Mutating an antibody against a Vibrio IclR family transcriptional regulator

Target sequence: MRSQVGDRLPLAATGVGKALMLDMPKMEWQRLISNQTILDVEQMMNRMDQYAKGGYSFDLEDNDDLVRCVAVPIRNKNGNIIAAISVTSIKDYMDDQRMKELIPIIQSYSEEISKQLN

Starting antibody Fv: VH: EVQLVESGGDLVKPGGSLKLSCAASGFTFRVPVMSWVRQTPDKRLEWVATIYNNSIFIYYPDTVKGRFTISRDNAKNTLYLQMSSLKSEDTAMYYCTRMIFDFALLSLTLEYWGQGTSVTVSS VL: NIMMTQSPSSLAVSAGEKVTMNCKSSQSLLNGGTGVNYVAWYQQKPGQSPKLLIYWASTRASGVPDRFTGSGSGTDFTLTISSVQTEDLAVYYCHQEYSWPGYTFGGGTKLEIK

The site combines a target helix, running roughly from Q97 to K115, with the nearby strand and loop from I85 to M94. The antibody's heavy-chain CDR-H1 and CDR-H2 loops lie along the helix, CDR-H3 reaches hydrophobic residues on both helix and strand, and the light chain gathers around target Y93. Numbering is sequential along each chain.

Every structure and outcome here is a computer prediction, not a laboratory measurement. Each mutant is built on and compared with the running best, initially the starting antibody.

1. In the computational model, does heavy-chain L106F tighten or loosen the complex? Neither; the modelled complex is about as tight as before. This CDR-H3 leucine touches target V87, S89, Y93 and L102. Phenylalanine also reaches target M94 and R98, but loses the backbone hydrogen bond to target Y93, while light-chain Y98 gains one. Light-chain W100 loses target L102. These exchanges may cancel, and leucine stays.

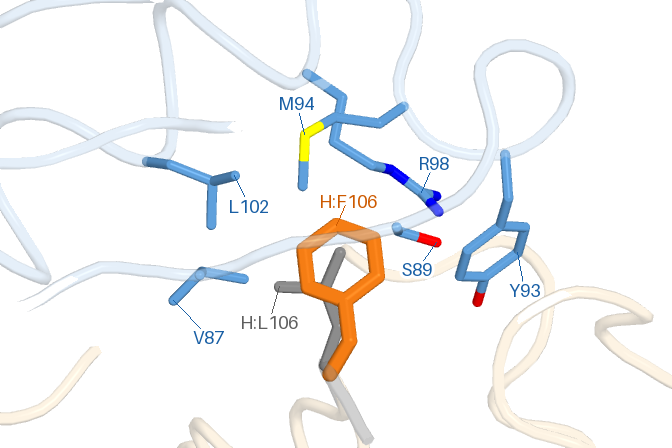
Heavy-chain L106F near target V87, Y93 and L102, with the old side chain gray, the new one orange and target residues blue. In every panel, a dashed line is a polar contact in that particular model; the text follows the consensus of the predictions, so the two can differ.

2. Could you tell me whether heavy-chain L106S improves predicted affinity? No, predicted affinity is about steady. Serine gives up the leucine's hydrophobic contacts and keeps only the backbone hydrogen bond to target Y93. Since larger and smaller residues both fare like leucine, this side chain seems to contribute little. The running best is unchanged.

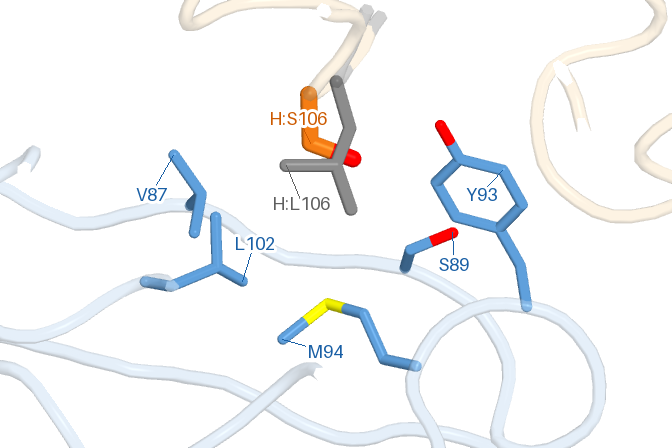
Heavy-chain L106S near target V87, Y93 and L102.

3. Give me a call on heavy-chain F101K: keep, cut, or indifferent? Cut; predicted binding is far worse. The CDR-H3 phenylalanine rests against target V87, L102, I105 and Y109. With lysine, the model cannot place the antibody reliably, so there are no new contacts to read. Trading a ring for a charge in such oily surroundings is the likely problem.

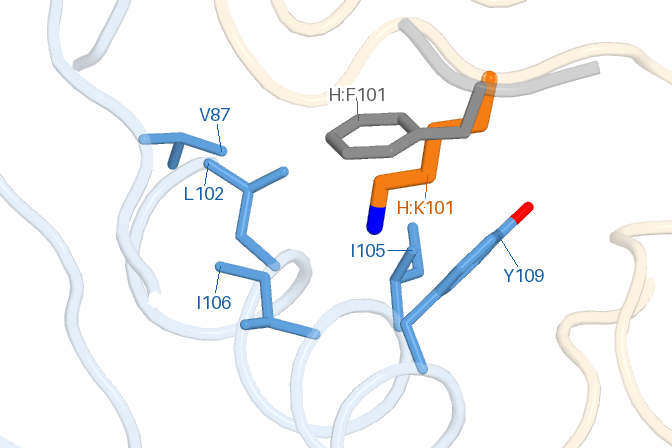
Heavy-chain F101K laid onto the earlier pose, with target V87, L102, I105 and Y109.

4. Does heavy-chain T28I tighten or loosen the modelled complex? Neither, to any clear degree. Threonine in CDR-H1 only grazes target E112, and isoleucine makes fuller contact. A hydrocarbon side chain probably gains little against a charged glutamate at the rim of the site. Threonine stays.

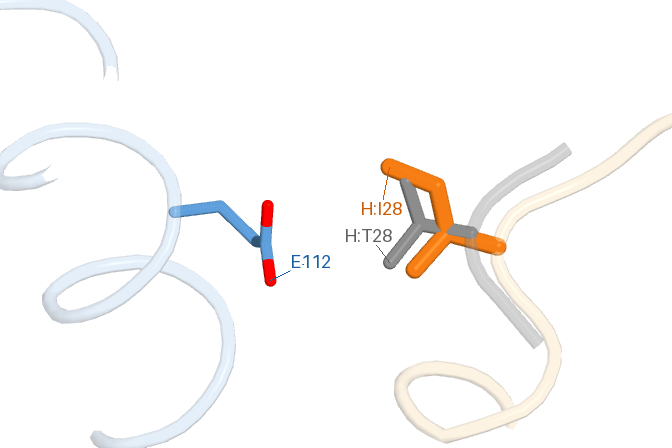
Heavy-chain T28I beside target E112.

5. Does light-chain P101S improve affinity in the prediction? Yes, predicted affinity improves, and this mutant becomes the running best. Both residues at this CDR-L3 position just brush target E101. Neighbouring light-chain W100 gains contact with that glutamate, while heavy-chain F101 loses target V87 and Y109, and heavy-chain F103 loses target I85. The contacts do not explain the gain; perhaps removing proline lets the loop settle differently.

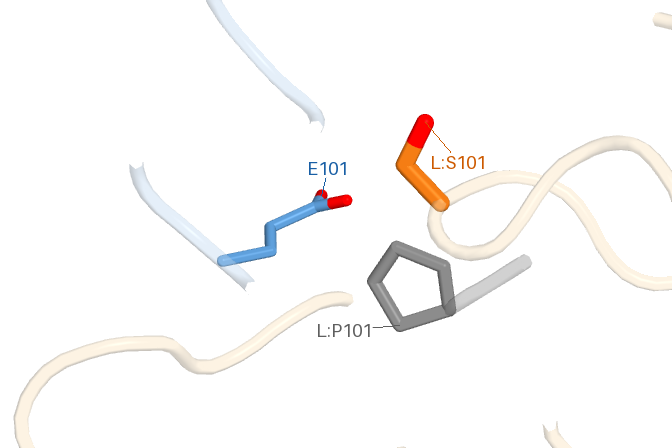
Light-chain P101S beside target E101, with the old binder laid onto the new pose.

6. What is the call on heavy-chain V31I: keep, cut, or indifferent? Indifferent; predicted binding is roughly flat. Valine in CDR-H1 lies against target Y109 and E112, whereas isoleucine retains only the glutamate contact. The extra carbon finds no apparent use, and valine stays.

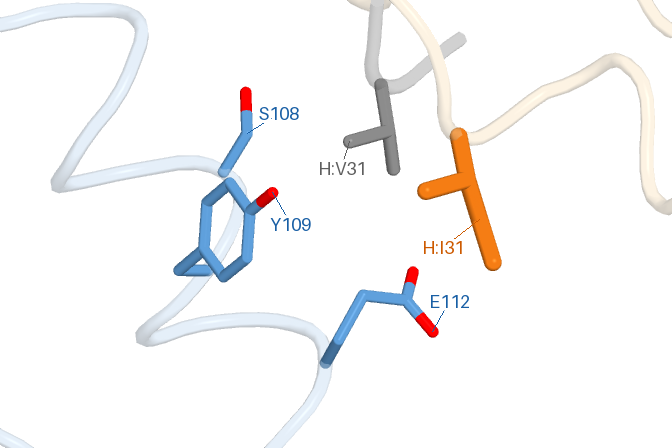
Heavy-chain V31I near target S108, Y109 and E112.

7. In the model, does heavy-chain N53W tighten or loosen the complex? It loosens the modelled complex and is dropped. This CDR-H2 asparagine touches target P104 and S108, hydrogen bonding to the backbone of the first and also to the serine. Tryptophan keeps the backbone bond and reaches target Q107, but loses the bond to S108. A bulky hydrophobic group may sit poorly on this partly polar stretch of helix.

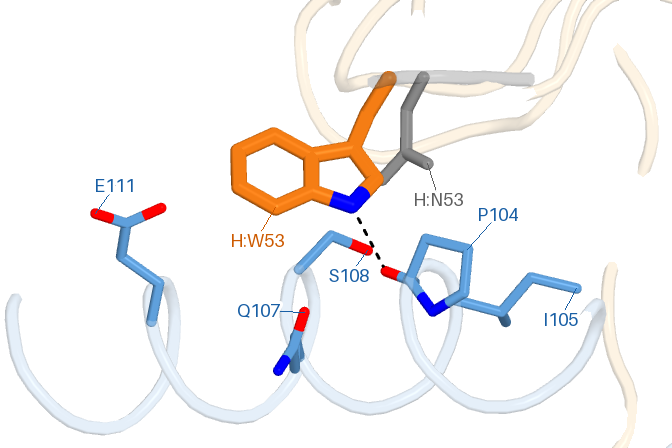
Heavy-chain N53W near target P104, Q107 and S108.

8. Can you say whether heavy-chain N53Q improves predicted affinity? No, it holds about steady in the prediction. The longer amide lies against target I105 and S108 and makes neither of asparagine's hydrogen bonds. Those bonds therefore look dispensable, and losing one is unlikely to explain tryptophan's result alone. Asparagine remains in the running best.

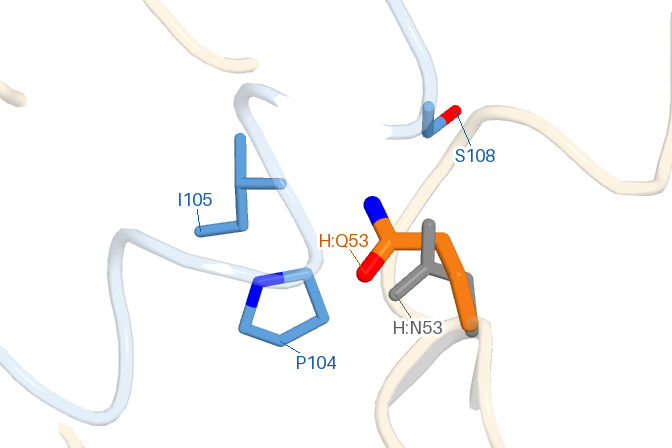
Heavy-chain N53Q near target P104, I105 and S108.

9. Keep, cut, or indifferent on heavy-chain Y52K? Cut; modelled binding worsens sharply. The CDR-H2 tyrosine covers target E101, P104 and I105, and the lysine mutant yields no trustworthy arrangement of the complex. Although lysine could in principle pair with the glutamate, a flexible charged chain is probably a poor substitute for a flat ring over proline and isoleucine.

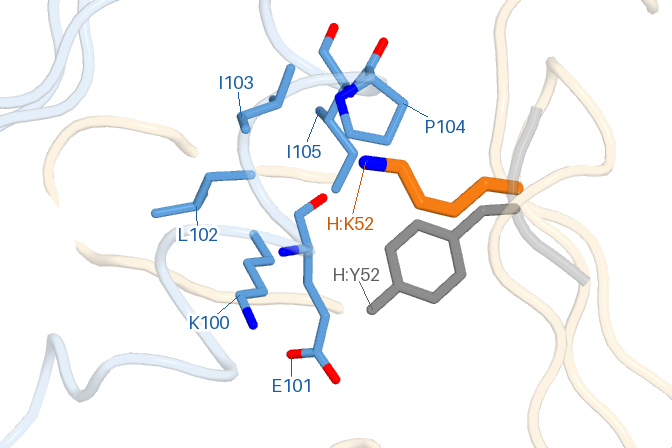
Heavy-chain Y52K laid onto the earlier pose, with target E101, P104 and I105.

10. Does heavy-chain N53P tighten or loosen the computed complex? It tightens the computed complex and becomes the running best, alongside light-chain P101S. Proline gives up asparagine's hydrogen bonds and touches only target S108. Around it, heavy-chain V31 gains a backbone hydrogen bond to target S108, heavy-chain I56 meets target P104, and heavy-chain F101 regains target Y109. The compact, rigid residue may shape CDR-H2 so that its neighbours fit better.

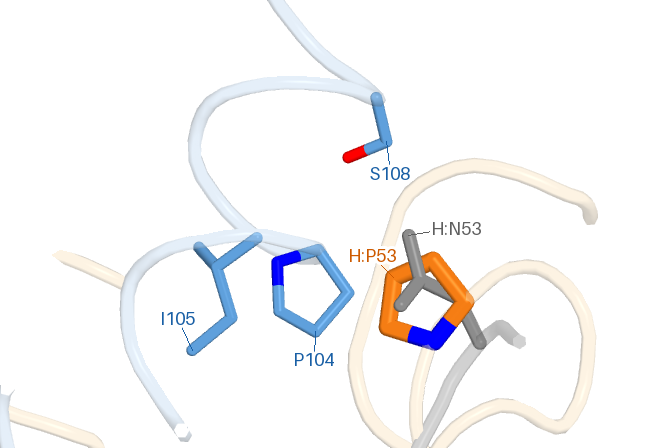
Heavy-chain N53P near target P104, I105 and S108.

11. With heavy-chain P53 in place, does heavy-chain V31I improve predicted affinity? No, predicted affinity again stays about level. Isoleucine preserves valine's backbone hydrogen bond to target S108 and its contacts with target Y109 and E112, while heavy-chain P53 picks up target P104. A backbone bond needs no particular side chain, which may be why either residue serves. Valine stays.

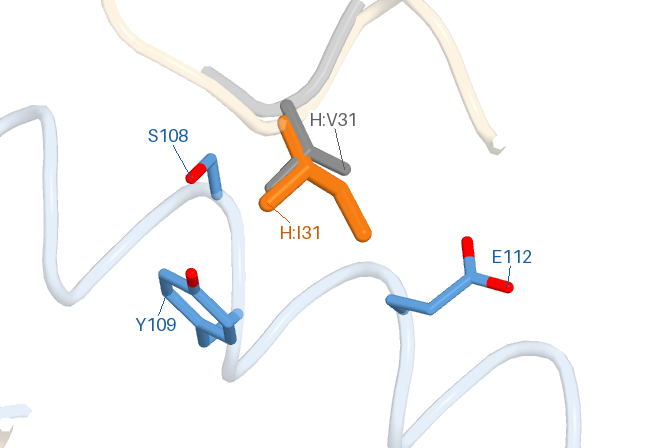
Heavy-chain V31I in the P53 background, near target S108, Y109 and E112.

12. Your call on light-chain Y98W: keep, cut, or indifferent? Indifferent; computed binding hardly moves. Both CDR-L3 rings lean on target Y93, and both residues make a backbone hydrogen bond to target R98. Light-chain N31 loses contact with target Y93, and light-chain W100 with target I105. The larger ring seems to do the same job, so tyrosine remains.

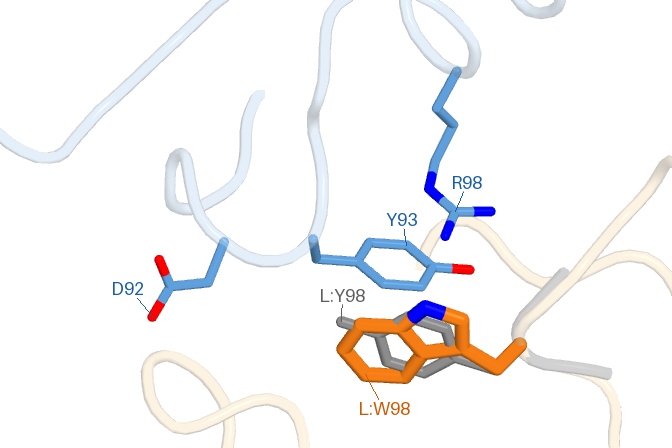
Light-chain Y98W near target D92, Y93 and R98.

13. In the model, does heavy-chain P53L tighten or loosen the complex? It loosens the modelled complex, so proline stays. Leucine touches target P104 and I105 instead of S108. Heavy-chain V31 loses its backbone bond to target S108 and its contact with target Y109, and heavy-chain R30 no longer rests against target K115. As with tryptophan, hydrophobic bulk seems unwelcome, here apparently at the expense of neighbouring CDR-H1.

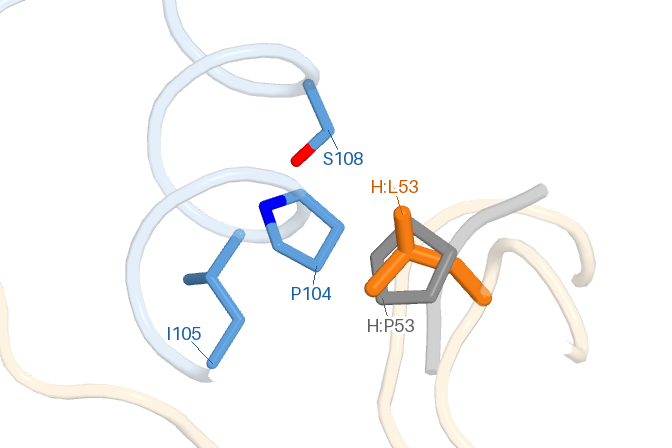
Heavy-chain P53L near target P104, I105 and S108.

14. Would you tell me whether heavy-chain Y59F improves predicted affinity? No, predicted affinity is essentially steady. Removing the hydroxyl from this CDR-H2 tyrosine removes its hydrogen bond to target E101, though the ring stays against that residue. Light-chain W100 also loses target I105. The bond may be worth little because water can satisfy the glutamate instead. Tyrosine is retained.

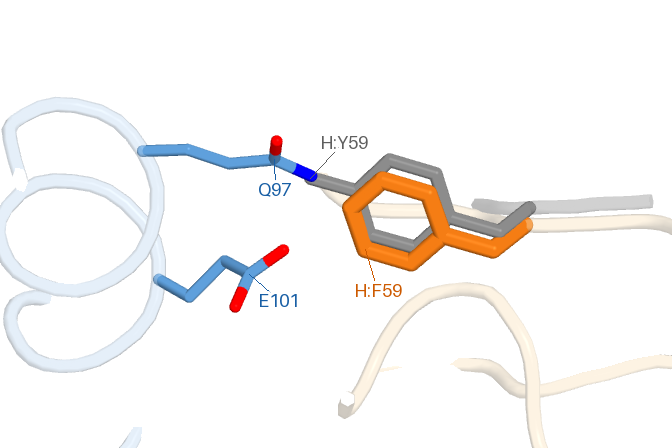
Heavy-chain Y59F near target Q97 and E101.

15. Keep, cut, or indifferent on light-chain S101N? Indifferent; expected binding is about flat. Serine skims target E101, and asparagine skims both that residue and target Q97. Their similar showing fits the idea that the earlier gain comes from replacing proline rather than from a specific serine contact. Serine stays.

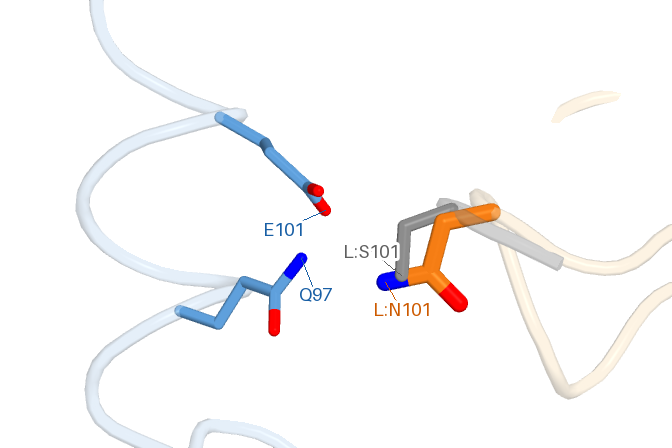
Light-chain S101N near target Q97 and E101.

16. Does heavy-chain F103E tighten or loosen the predicted complex? It loosens the predicted complex greatly and is discarded. The CDR-H3 phenylalanine nestles against target V87, I106 and Y109. With glutamate the antibody shifts, and the new residue touches target L60 and forms a salt bridge with target R47. Heavy-chain R30 loses its salt bridge to target E111, and heavy-chain V31 its bond to target S108. The hydrophobic patch probably cannot accommodate a charge, and the new ion pair does not compensate.

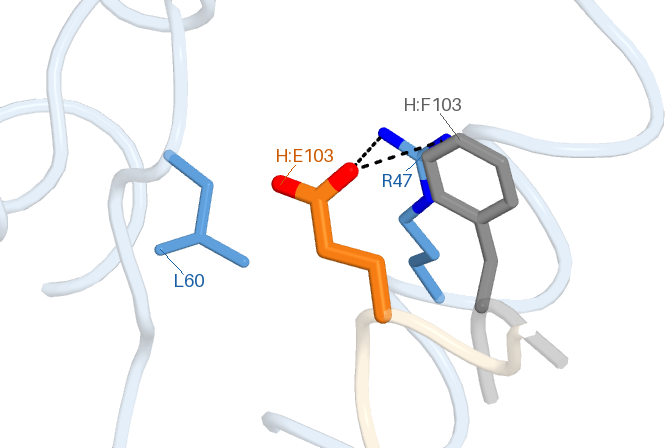
Heavy-chain F103E with target R47 and L60, the old binder laid onto the new pose.

17. Does heavy-chain Y52F improve affinity in the model? No, modelled affinity is about the same. Phenylalanine covers target E101 and I105 as tyrosine does, and heavy-chain P53 gains contact with target P104 and I105. Taken with the lysine mutant, this suggests that the ring matters and the hydroxyl does not. Tyrosine stays.

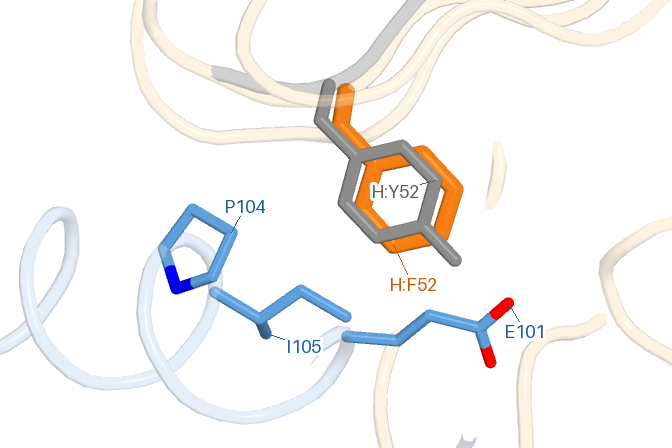
Heavy-chain Y52F near target E101, P104 and I105.

The overall best carries light-chain P101S and heavy-chain N53P. It is predicted to bind far better than the starting antibody, and its interface is modelled with confidence.

Final antibody Fv: VH: EVQLVESGGDLVKPGGSLKLSCAASGFTFRVPVMSWVRQTPDKRLEWVATIYPNSIFIYYPDTVKGRFTISRDNAKNTLYLQMSSLKSEDTAMYYCTRMIFDFALLSLTLEYWGQGTSVTVSS VL: NIMMTQSPSSLAVSAGEKVTMNCKSSQSLLNGGTGVNYVAWYQQKPGQSPKLLIYWASTRASGVPDRFTGSGSGTDFTLTISSVQTEDLAVYYCHQEYSWSGYTFGGGTKLEIK

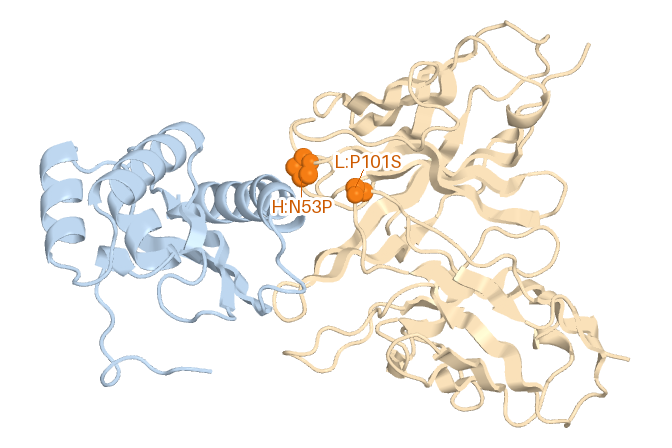
The whole final complex, with the target pale blue, the binder pale orange and side chains that differ from the start as orange spheres.

Against this target, the predictions favor aromatic cover for the hydrophobic surface of the helix and adjoining strand. Heavy-chain F101 lies on target L102, I105 and Y109, heavy-chain F103 on target V87, I106 and Y109, and heavy-chain Y52, or phenylalanine in its place, on target E101 and I105. Avoid charge at these positions: each charged replacement tried brings a large predicted loss.

The predictions also favor proline at heavy-chain 53, facing target S108, where the amides do less well and leucine and tryptophan are best avoided. At light-chain 101 they prefer a small polar residue, serine or asparagine, to proline. Both improvements seem to work through loop shape and neighbouring residues.

Heavy-chain R30 pairs with target E111 and E112, and light-chain N31, Y38 and W100 help cover target Y93 and R98, but these positions are untested. Heavy-chain 28, 31, 59 and 106 and light-chain 98 tolerate the substitutions tried, and adding bulk or contacts among them brings no clear predicted gain.